Mutating a minibinder against a putative Flavobacteriaceae glucuronosyltransferase

The surface this binder covers is made of helices, a short strand and neighbouring loops, with hydrophobic side chains lying among charged ones. It belongs to a putative N-acetylgalactosaminyl-diphosphoundecaprenol glucuronosyltransferase from Flavobacteriaceae.

The target sequence, possibly one domain of the protein: MQTDDLWKPQKLEKQLKFMLAYNANVSFSSYDLMTENGKHLSKTVKALPKLSYKKFLKCNYIGNLTGMYNAKTLGKIYAPNLRKCQDWLLWLSAVKKSNKPAIGLKESLAIYRVRKNSISANKFNLLKYNYLVYRRGLGFSVLKSLYCLTLFLAEYFFVKSKQTVTSQKM

The starting minibinder, 66 residues long: QPPPREVDVLKAEPAAAAEAKRKGEPPKPLHEFVVLVNSERLLEQAKEQVEKGEVGIAVTEVVEDQ

Structure prediction before any mutation:
């Protein structure tokens, strides 16, 4: 069964124009959800209008499929070689180097395929990989990494979970 | 899983694009923007959108979400 995610028509053009219009260094967009079988769930994960580095450290707010950064301004961004979290670390680096918030585009430009056996469905792996982002990816101390992990849990369950809204497809 | 790949998304300045076309060269980019793709399907969509839109593109690397 194919599990590929998709971009919507004109995603690149729309997002590039958006970045130029707002003089953004990093942008991202909302995205829709579909099942593994390709059925659209009529749900959209809404992009935050602005995403500061401090906020982004608490939880991965940039869907990897939706990010775009200005390499002419920032240079090429390289993520640490850390399995399962390279995308989040890459975007964290981009936002930090930008010294400006990432700017969220309200329009949904992508469709994410939700899988039943995803890493986020396994709570042990969720905790493990997020701790490793702080400890190994960002080089925080053990104590700082555990503190950041508690902030992650609060953000994930009480804040980010509220960004998914039902959309009408009529 | 293969490593993620980057797609450089470029927009050429119109005057520079006209000069490059006259010389038979690819247009010079105005901006160098990067997106990440995690599959050959998304890479194909990127190529299609460049072909149909105002976006110039130079693919250097595809970054796959792990």
């Amino acid at each position: 069964m194919q599990t590929d995610d998709l971009w919507k028509p004109q995603k690149l053009e729309k997002q590039l124009k958006f970045m130029l219009a707002y003089n953004a260094n990093v942008s991202f967009s909302s995205y829709d959800l579909m099942t593994e079988n390709g059925k659209h769930l009529s749900k959209t994960v809404k992009a935050l209008p602005k995403l500061s580095y401090k906020k982004f450290l608490k939880c991965n707010y940039i869907g990897n499929l939706t990010g775009m950064y200005n390499a002419k301004t920032l240079g090429k961004i390289y993520a640490p070689n850390l399995r399962k979290c390279q995308d989040w670390l890459l975007w964290l680096s981009a936002v930090k180097k930008s010294n400006k918030p990432a700017i969220g585009l309200k329009e949904s430009l992508a469709i994410y395929r939700v899988r039943k056996n995803s890493i986020s469905a396994n709570k042990f792996n969720l905790l493990k990989y997020n701790y490793l982002v702080y400890r190994r990816g960002l080089g925080f101390s053990v104590l700082k990494s555990l503190y950041c992990l508690t902030l992650f849990l609060a953000e994930y369950f009480f804040v980010k979970s509220k960004q998914t809204v039902t959309s009408q497809k009529m | 899983q293969p490593p993620p790949r980057e797609v450089d998304v470029l927009k050429a300045e119109p005057a520079a694009a006209a000069e490059a076309k006259r010389k038979g060269e690819p247009p010079k980019p105005l901006h160098e923007f990067v997106v990440l793709v995690n599959s050959e399907r998304l890479l194909e969509q990127a190529k299609e959108q460049v072909e149909k839109g105002e976006v110039g593109i130079a693919v250097t690397e595809v970054v796959e979400d792990q």

All structures and binding outcomes here are computed rather than measured. Each mutant is made from the running best binder, initially the starting design, and its mutations carry forward only if it takes that place.

Q: Binder Leu10, on the first strand, has no lasting contact with the target. How would Leu10Val fare against the running best?

A: Likely on par. Valine finds no partner either, so shortening this side chain probably matters little to the interface.

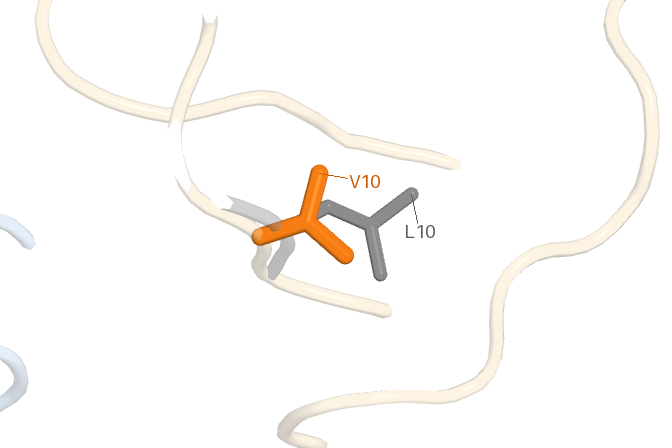
Leu10Val, with the old side chain gray and the new one orange; target residues, blue in close-ups, are too distant to appear. Throughout, dashed lines are the polar contacts of just the one model drawn; the text follows the consensus of the predictions, so the two can differ.

Q: Binder Val35 rests against target Trp7, Leu12 and Met68, while binder Gln49 hydrogen-bonds to the target backbone at Lys8, Lys11 and Leu12. Does Val35Asn/Gln49Leu gain or lose affinity?

A: It is predicted to lose a great deal, and no reliable bound arrangement emerges. A polar amide probably suits the hydrophobic patch poorly, and leucine's side chain cannot hydrogen-bond, but the two effects are not separated.

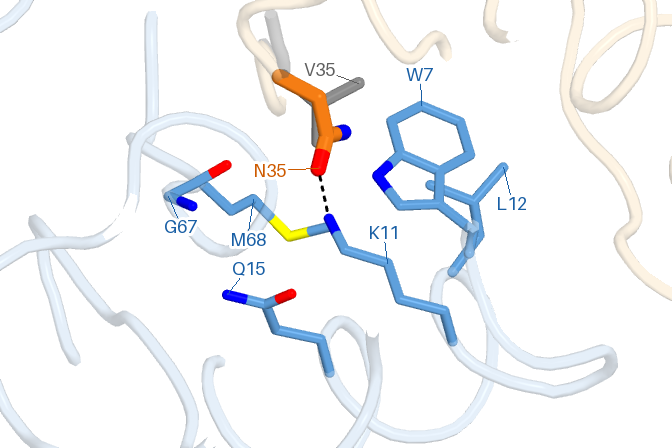
Val35Asn beside target Trp7, Leu12 and Met68.

Q: Binder Gln49 makes those backbone bonds, and Gln66 grazes target Arg83 and Lys84. What does Gln49Leu/Gln66Glu do to complex formation?

A: Complex formation is predicted to be disfavoured. Leu49 touches only target Leu12, and Glu66 stays peripheral, making the lost hydrogen bonds the likelier cause. The milder decline suggests that Val35Asn added to the previous mutant's trouble.

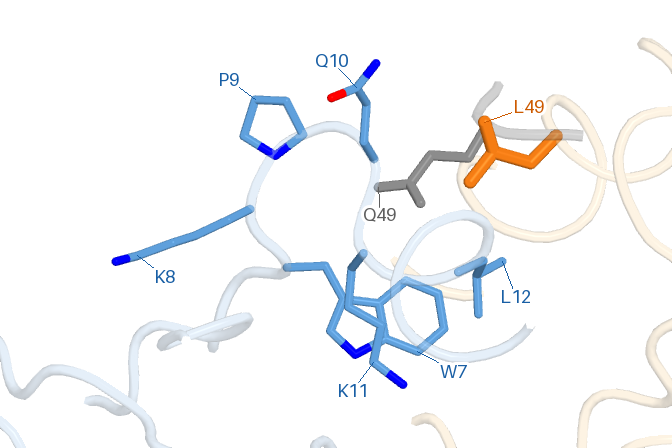
Gln49Leu beside the target stretch from Trp7 to Leu12.

Q: Binder Leu30, on the second strand, has no consistent target partner. Were the binder to carry Leu30Glu, how would it fare?

A: Likely level with the running best. Glu30 gains a backbone hydrogen bond with target Lys72, but binder Glu32 stops nestling against that lysine, so the changes may cancel.

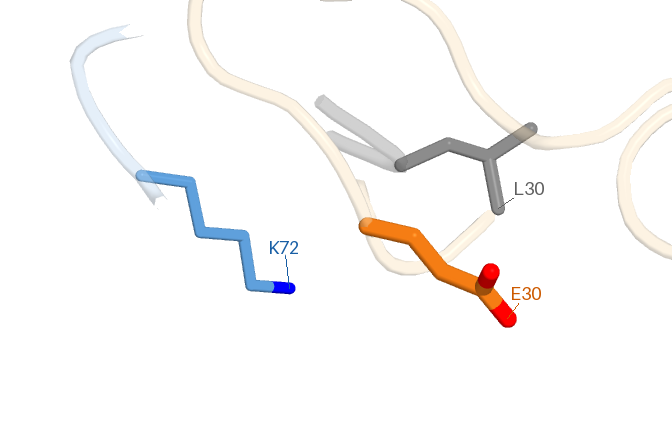
Leu30Glu beside target Lys72.

Q: Binder Leu30 lacks a partner, whereas Ala46, on the second helix, meets target Trp7. Does Leu30Tyr/Ala46Leu raise or lower affinity?

A: Neither gain nor loss is predicted. Tyr30 remains unengaged and Leu46 meets the same tryptophan, so the added bulk seems tolerated without benefit.

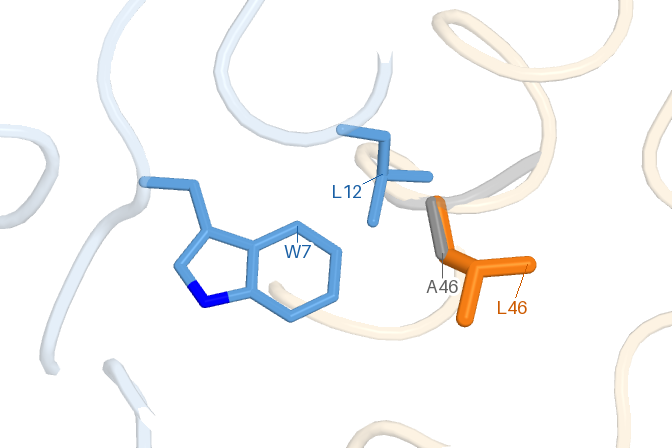
Ala46Leu beside target Trp7 and Leu12.

Q: Binder His31 brushes target Lys72, and Val55, in a binder loop, leans on target Leu16. How does His31Asp/Val55Pro affect complex formation?

A: It is predicted to be favoured, and this mutant becomes the running best. Asp31 lightly touches target Leu20, Asn70 and Lys72, Pro55 has no regular contact, and binder Glu32 gains a salt bridge to target Lys76. Negative charge near the lysines may help, or proline may stiffen the loop, but neither mutation is tested alone.

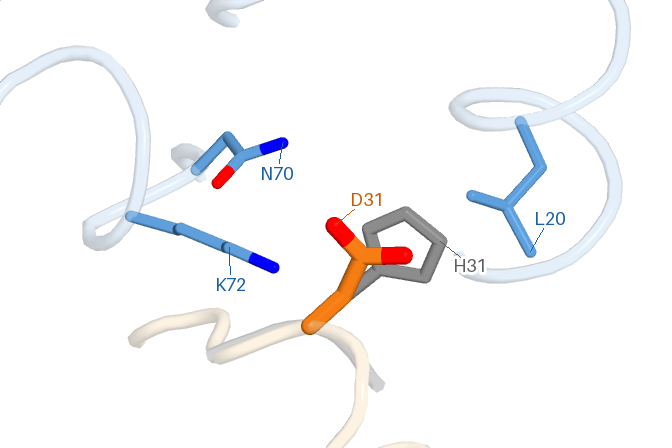
His31Asp beside target Leu20, Asn70 and Lys72.

Q: Besides bridging to target Lys76, binder Glu32 pairs its backbone with target Ala71 and Lys72. Binder Gln49 retains its backbone bonds. How would Glu32Asp/Gln49Met compare with the running best?

A: Likely worse. The binder shifts, Asp32 keeps only the bond to Ala71, and Met49 lies against target Trp7 and Leu12. Hydrophobic contact apparently fails to repay the lost polar interactions, though either mutation could be responsible.

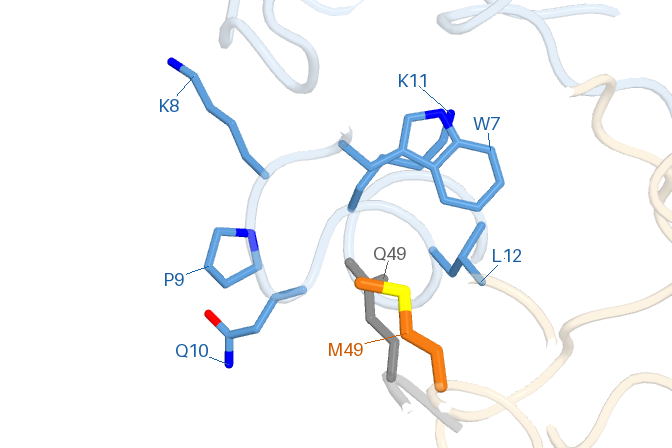
Gln49Met with target Trp7, Lys8, Lys11 and Leu12.

Q: Binder Gln49 bonds to the target backbone, and binder Ile57 sits against target Glu13 and Leu16. Is affinity gained or lost with Gln49Met/Ile57Gln?

A: A large loss is predicted. Met49 again trades hydrogen bonds for contact with target Trp7 and Leu12, while Gln57 disengages. Giving up hydrophobic cover on target Leu16 plausibly compounds the missing bonds.

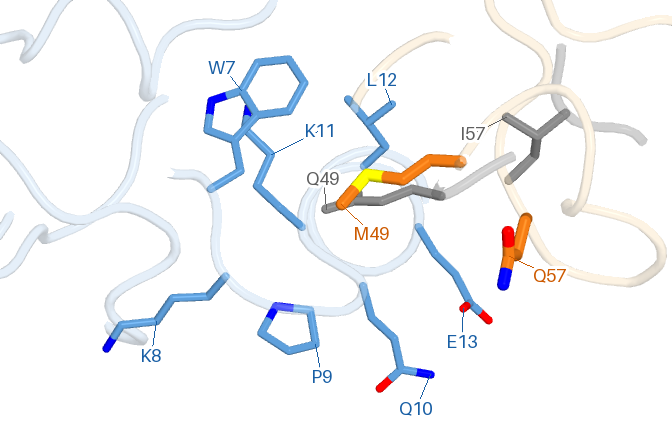
Gln49Met/Ile57Gln beside target Trp7 through Glu13.

Q: Binder Pro4 touches target Asp87, and binder Leu36 meets target Asn64, Leu90 and Trp91. Binder Glu32 and Gln49 make the polar contacts already described. What does Pro4His/Glu32Arg/Leu36Phe/Gln49Ser do to complex formation?

A: It is predicted to be about unchanged. His4 reaches target Asn64 and Leu65, Phe36 keeps leucine's partners, and Arg32 keeps the backbone pairing without the salt bridge. Ser49 merely skims target Gln10 and Glu13. Losing glutamine's bonds is thus not always costly, perhaps because serine is small and polar, or because the other mutations compensate.

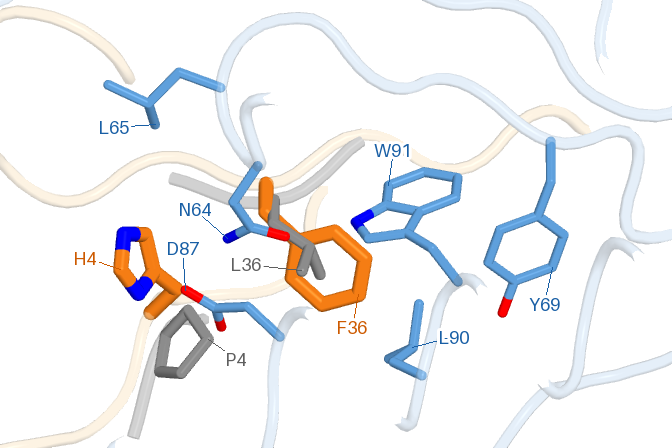
Leu36Phe and Pro4His with target Asn64, Leu65, Asp87, Leu90 and Trp91.

Q: Binder Pro4 rests on target Asp87, and binder Glu54 only just reaches target Glu13. How would a binder carrying Pro4Asp/Glu54Arg fare?

A: Likely worse than the running best. Arg54 forms a salt bridge with Glu13, but Asp4 loses contact, and binder Glu32 gives up its bridge to target Lys76. Repulsion between Asp4 and target Asp87 may contribute.

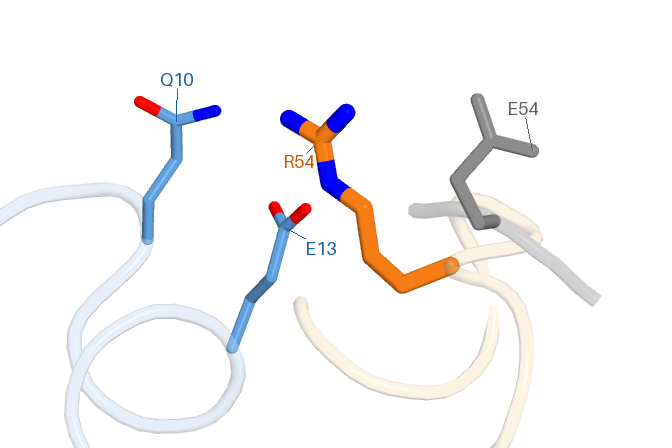
Glu54Arg beside target Gln10 and Glu13.

Q: Binder Phe33 nestles among target Leu16, Met19, Leu20, Met68, Tyr69 and Asn70. Binder Leu36 meets the patch around target Trp91, while binder Glu54 and Ile57 lie by target Glu13. Does Phe33Glu/Leu36Tyr/Glu54Arg/Ile57Ser gain or lose affinity?

A: Predicted affinity falls sharply, and the binder cannot be placed with confidence. A charge in phenylalanine's hydrophobic pocket is a strong suspect, although any of the mutations may share the blame.

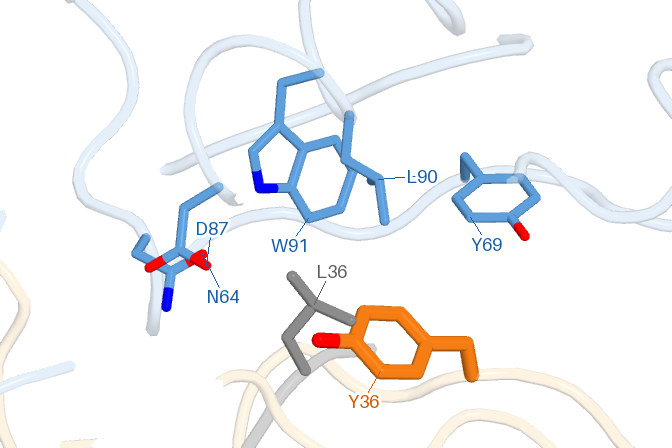
Leu36Tyr, overlaid on the earlier design's pose, with target Asn64, Leu90 and Trp91.

Q: Binder Pro3, Glu6 and Glu54 make only glancing contact, near target Gln86, Tyr69 and Glu13 respectively, and binder Glu32 bridges to target Lys76. How does Pro3His/Glu6Gln/Glu32Asp/Glu54Phe affect complex formation?

A: It is predicted to be favoured, and all four mutations enter the running best. His3 hydrogen-bonds to target Gln86, and Gln6 to target Tyr69 and the Ile77 backbone. Phe54 covers target Leu12, Glu13 and Leu16. Together these additions probably outweigh the salt bridge that Asp32 lacks.

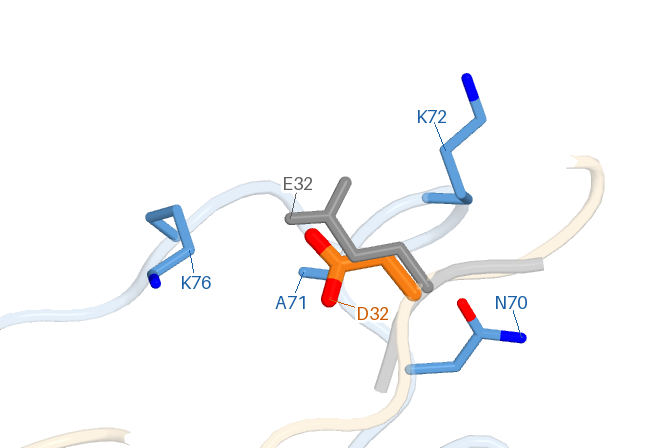
Glu32Asp with target Asn70, Ala71, Lys72 and Lys76.

Q: Binder Phe33 still occupies the pocket lined by target Leu16, Met19, Leu20 and Met68. How would Phe33Ser fare against the running best?

A: Likely far worse, with no dependable binding pose. This single mutation isolates the position's importance: small, polar serine presumably cannot fill the hydrophobic space that the ring occupies.

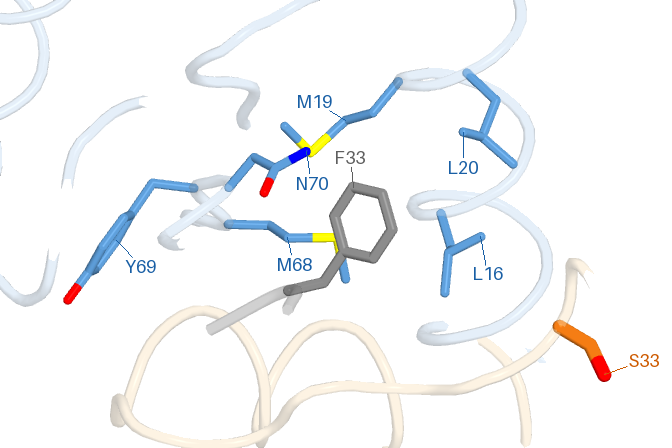
Phe33Ser, overlaid on the earlier design's pose, with target Leu16, Met19, Leu20 and Met68.

Q: Binder Gln6, on the first strand, hydrogen-bonds to target Tyr69 and Ile77. Does Gln6Trp strengthen or weaken binding?

A: Binding is predicted to weaken. Trp6 lies against target Lys76 without those bonds, and binder His3 loses its bond to target Gln86. The site seems to suit a slim amide better than a bulky ring.

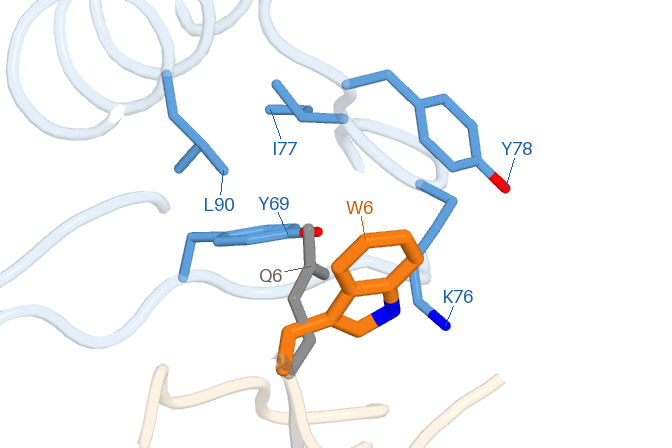
Gln6Trp beside target Tyr69, Lys76 and Ile77.

Q: Binder Lys11, also on the first strand, touches target Leu20, and binder Ala46 touches target Trp7. What does Lys11Arg/Ala46Leu do to complex formation?

A: It is predicted to be largely unaffected. Arg11 has no settled partner, and Leu46 adds contact with target Leu12 while binder Val35 loses it. The larger side chain may simply redistribute the packing.

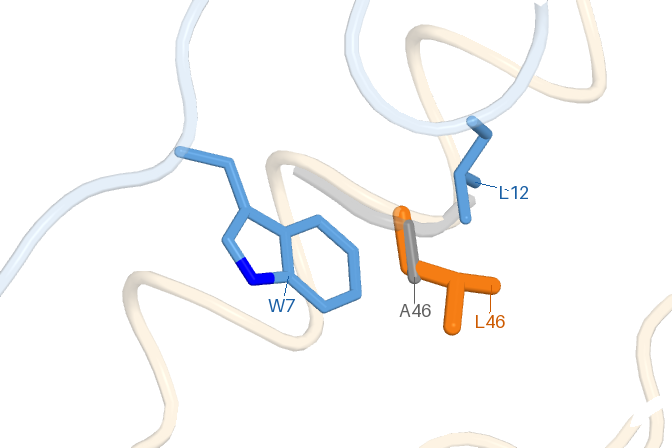
Ala46Leu with target Trp7 and Leu12.

Q: Binder Lys11 still lies on target Leu20. How would Lys11Arg fare alone?

A: Likely better, and it becomes the running best. Arg11 keeps the Leu20 contact, binder Gln6 gains a hydrogen bond to target Lys76, and binder Asp32 gains a backbone bond with target Asn70. The benefit may therefore be indirect, and Ala46Leu appears to offset it in the previous mutant.

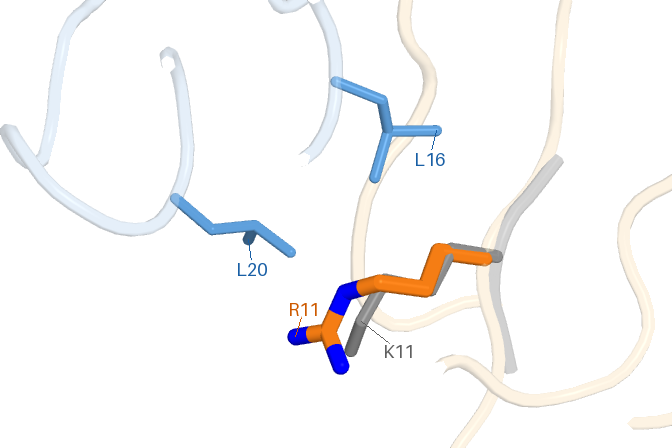
Lys11Arg beside target Leu16 and Leu20.

Q: Binder Gln6 hydrogen-bonds to target Tyr69, Lys76 and Ile77, and binder Gln45 to the backbone of target Trp7. Does Gln6Phe/Gln45Met gain or lose affinity?

A: It is expected to lose affinity. Phe6 touches target Leu90, Met45 touches target Leu6 and Trp7, and binder Leu36 parts from target Leu90 and Trp91. Both mutations remove hydrogen-bonding amides, a plausible cause that agrees with Gln6Trp.

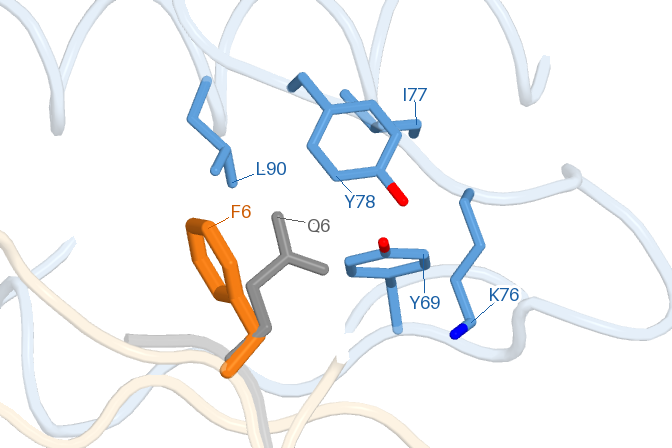
Gln6Phe with target Tyr69, Lys76, Ile77 and Leu90.

Q: Neither binder Ala16, on the first helix, nor Glu64, on the third strand, keeps contact with the target. How does Ala16Glu/Glu64Asp affect complex formation?

A: It is predicted to be favoured, and both mutations are kept. Glu16 remains unengaged. Asp64 forms a salt bridge with target Lys76 and a hydrogen bond with target Tyr78, taking both over from binder Asp65. Since the contacts mainly change hands, they do not clearly explain the gain.

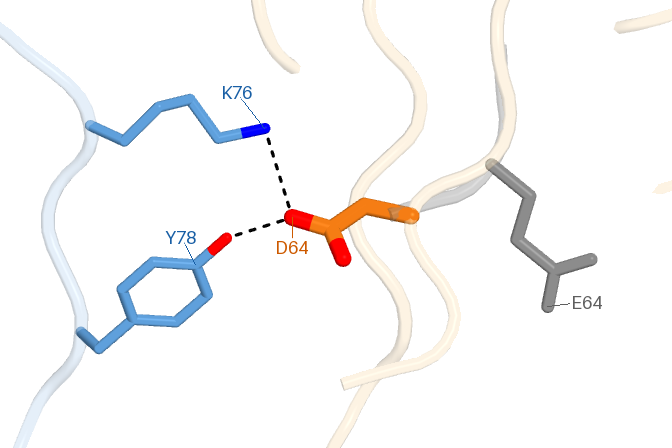
Glu64Asp beside target Lys76 and Tyr78.

That mutant is the best design overall, predicted to be far better than the start. It carries Pro3His/Glu6Gln/Lys11Arg/Ala16Glu/His31Asp/Glu32Asp/Glu54Phe/Val55Pro/Glu64Asp.

Its sequence: QPHPRQVDVLRAEPAEAAEAKRKGEPPKPLDDFVVLVNSERLLEQAKEQVEKGFPGIAVTEVVDDQ

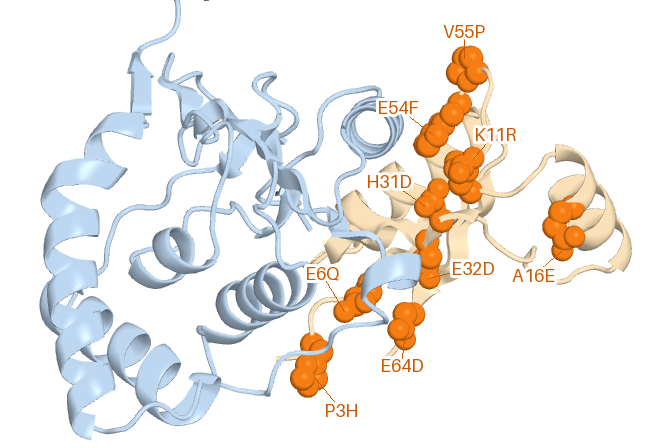
The whole final complex, with the target pale blue, the binder pale orange and side chains that differ from the start as orange spheres.

The predictions favour a binder whose second strand pairs its backbone with target Tyr69 and Ala71 and presents hydrophobic side chains. Binder Phe33 has the clearest support, in the pocket of target Leu16, Met19, Leu20 and Met68. Binder Val35 covers target Trp7 and Leu12, and leucine, or possibly phenylalanine, at position 36 meets target Leu90 and Trp91. Hydrophobic binder residues at 54 and 57 cover target Leu16.

Around this core, the predictions favour hydrogen-bonding glutamine at binder position 6 and arginine at 11. Evidence from combined mutations also supports glutamines at 45 and 49, and acidic side chains near target Lys72 and Lys76. Extra bulk at binder positions 30 and 46 brings no predicted gain. The changes to avoid are small polar or charged residues at 33, probably polar ones at 35 and 57, and hydrophobic replacements for the binder's interface glutamines.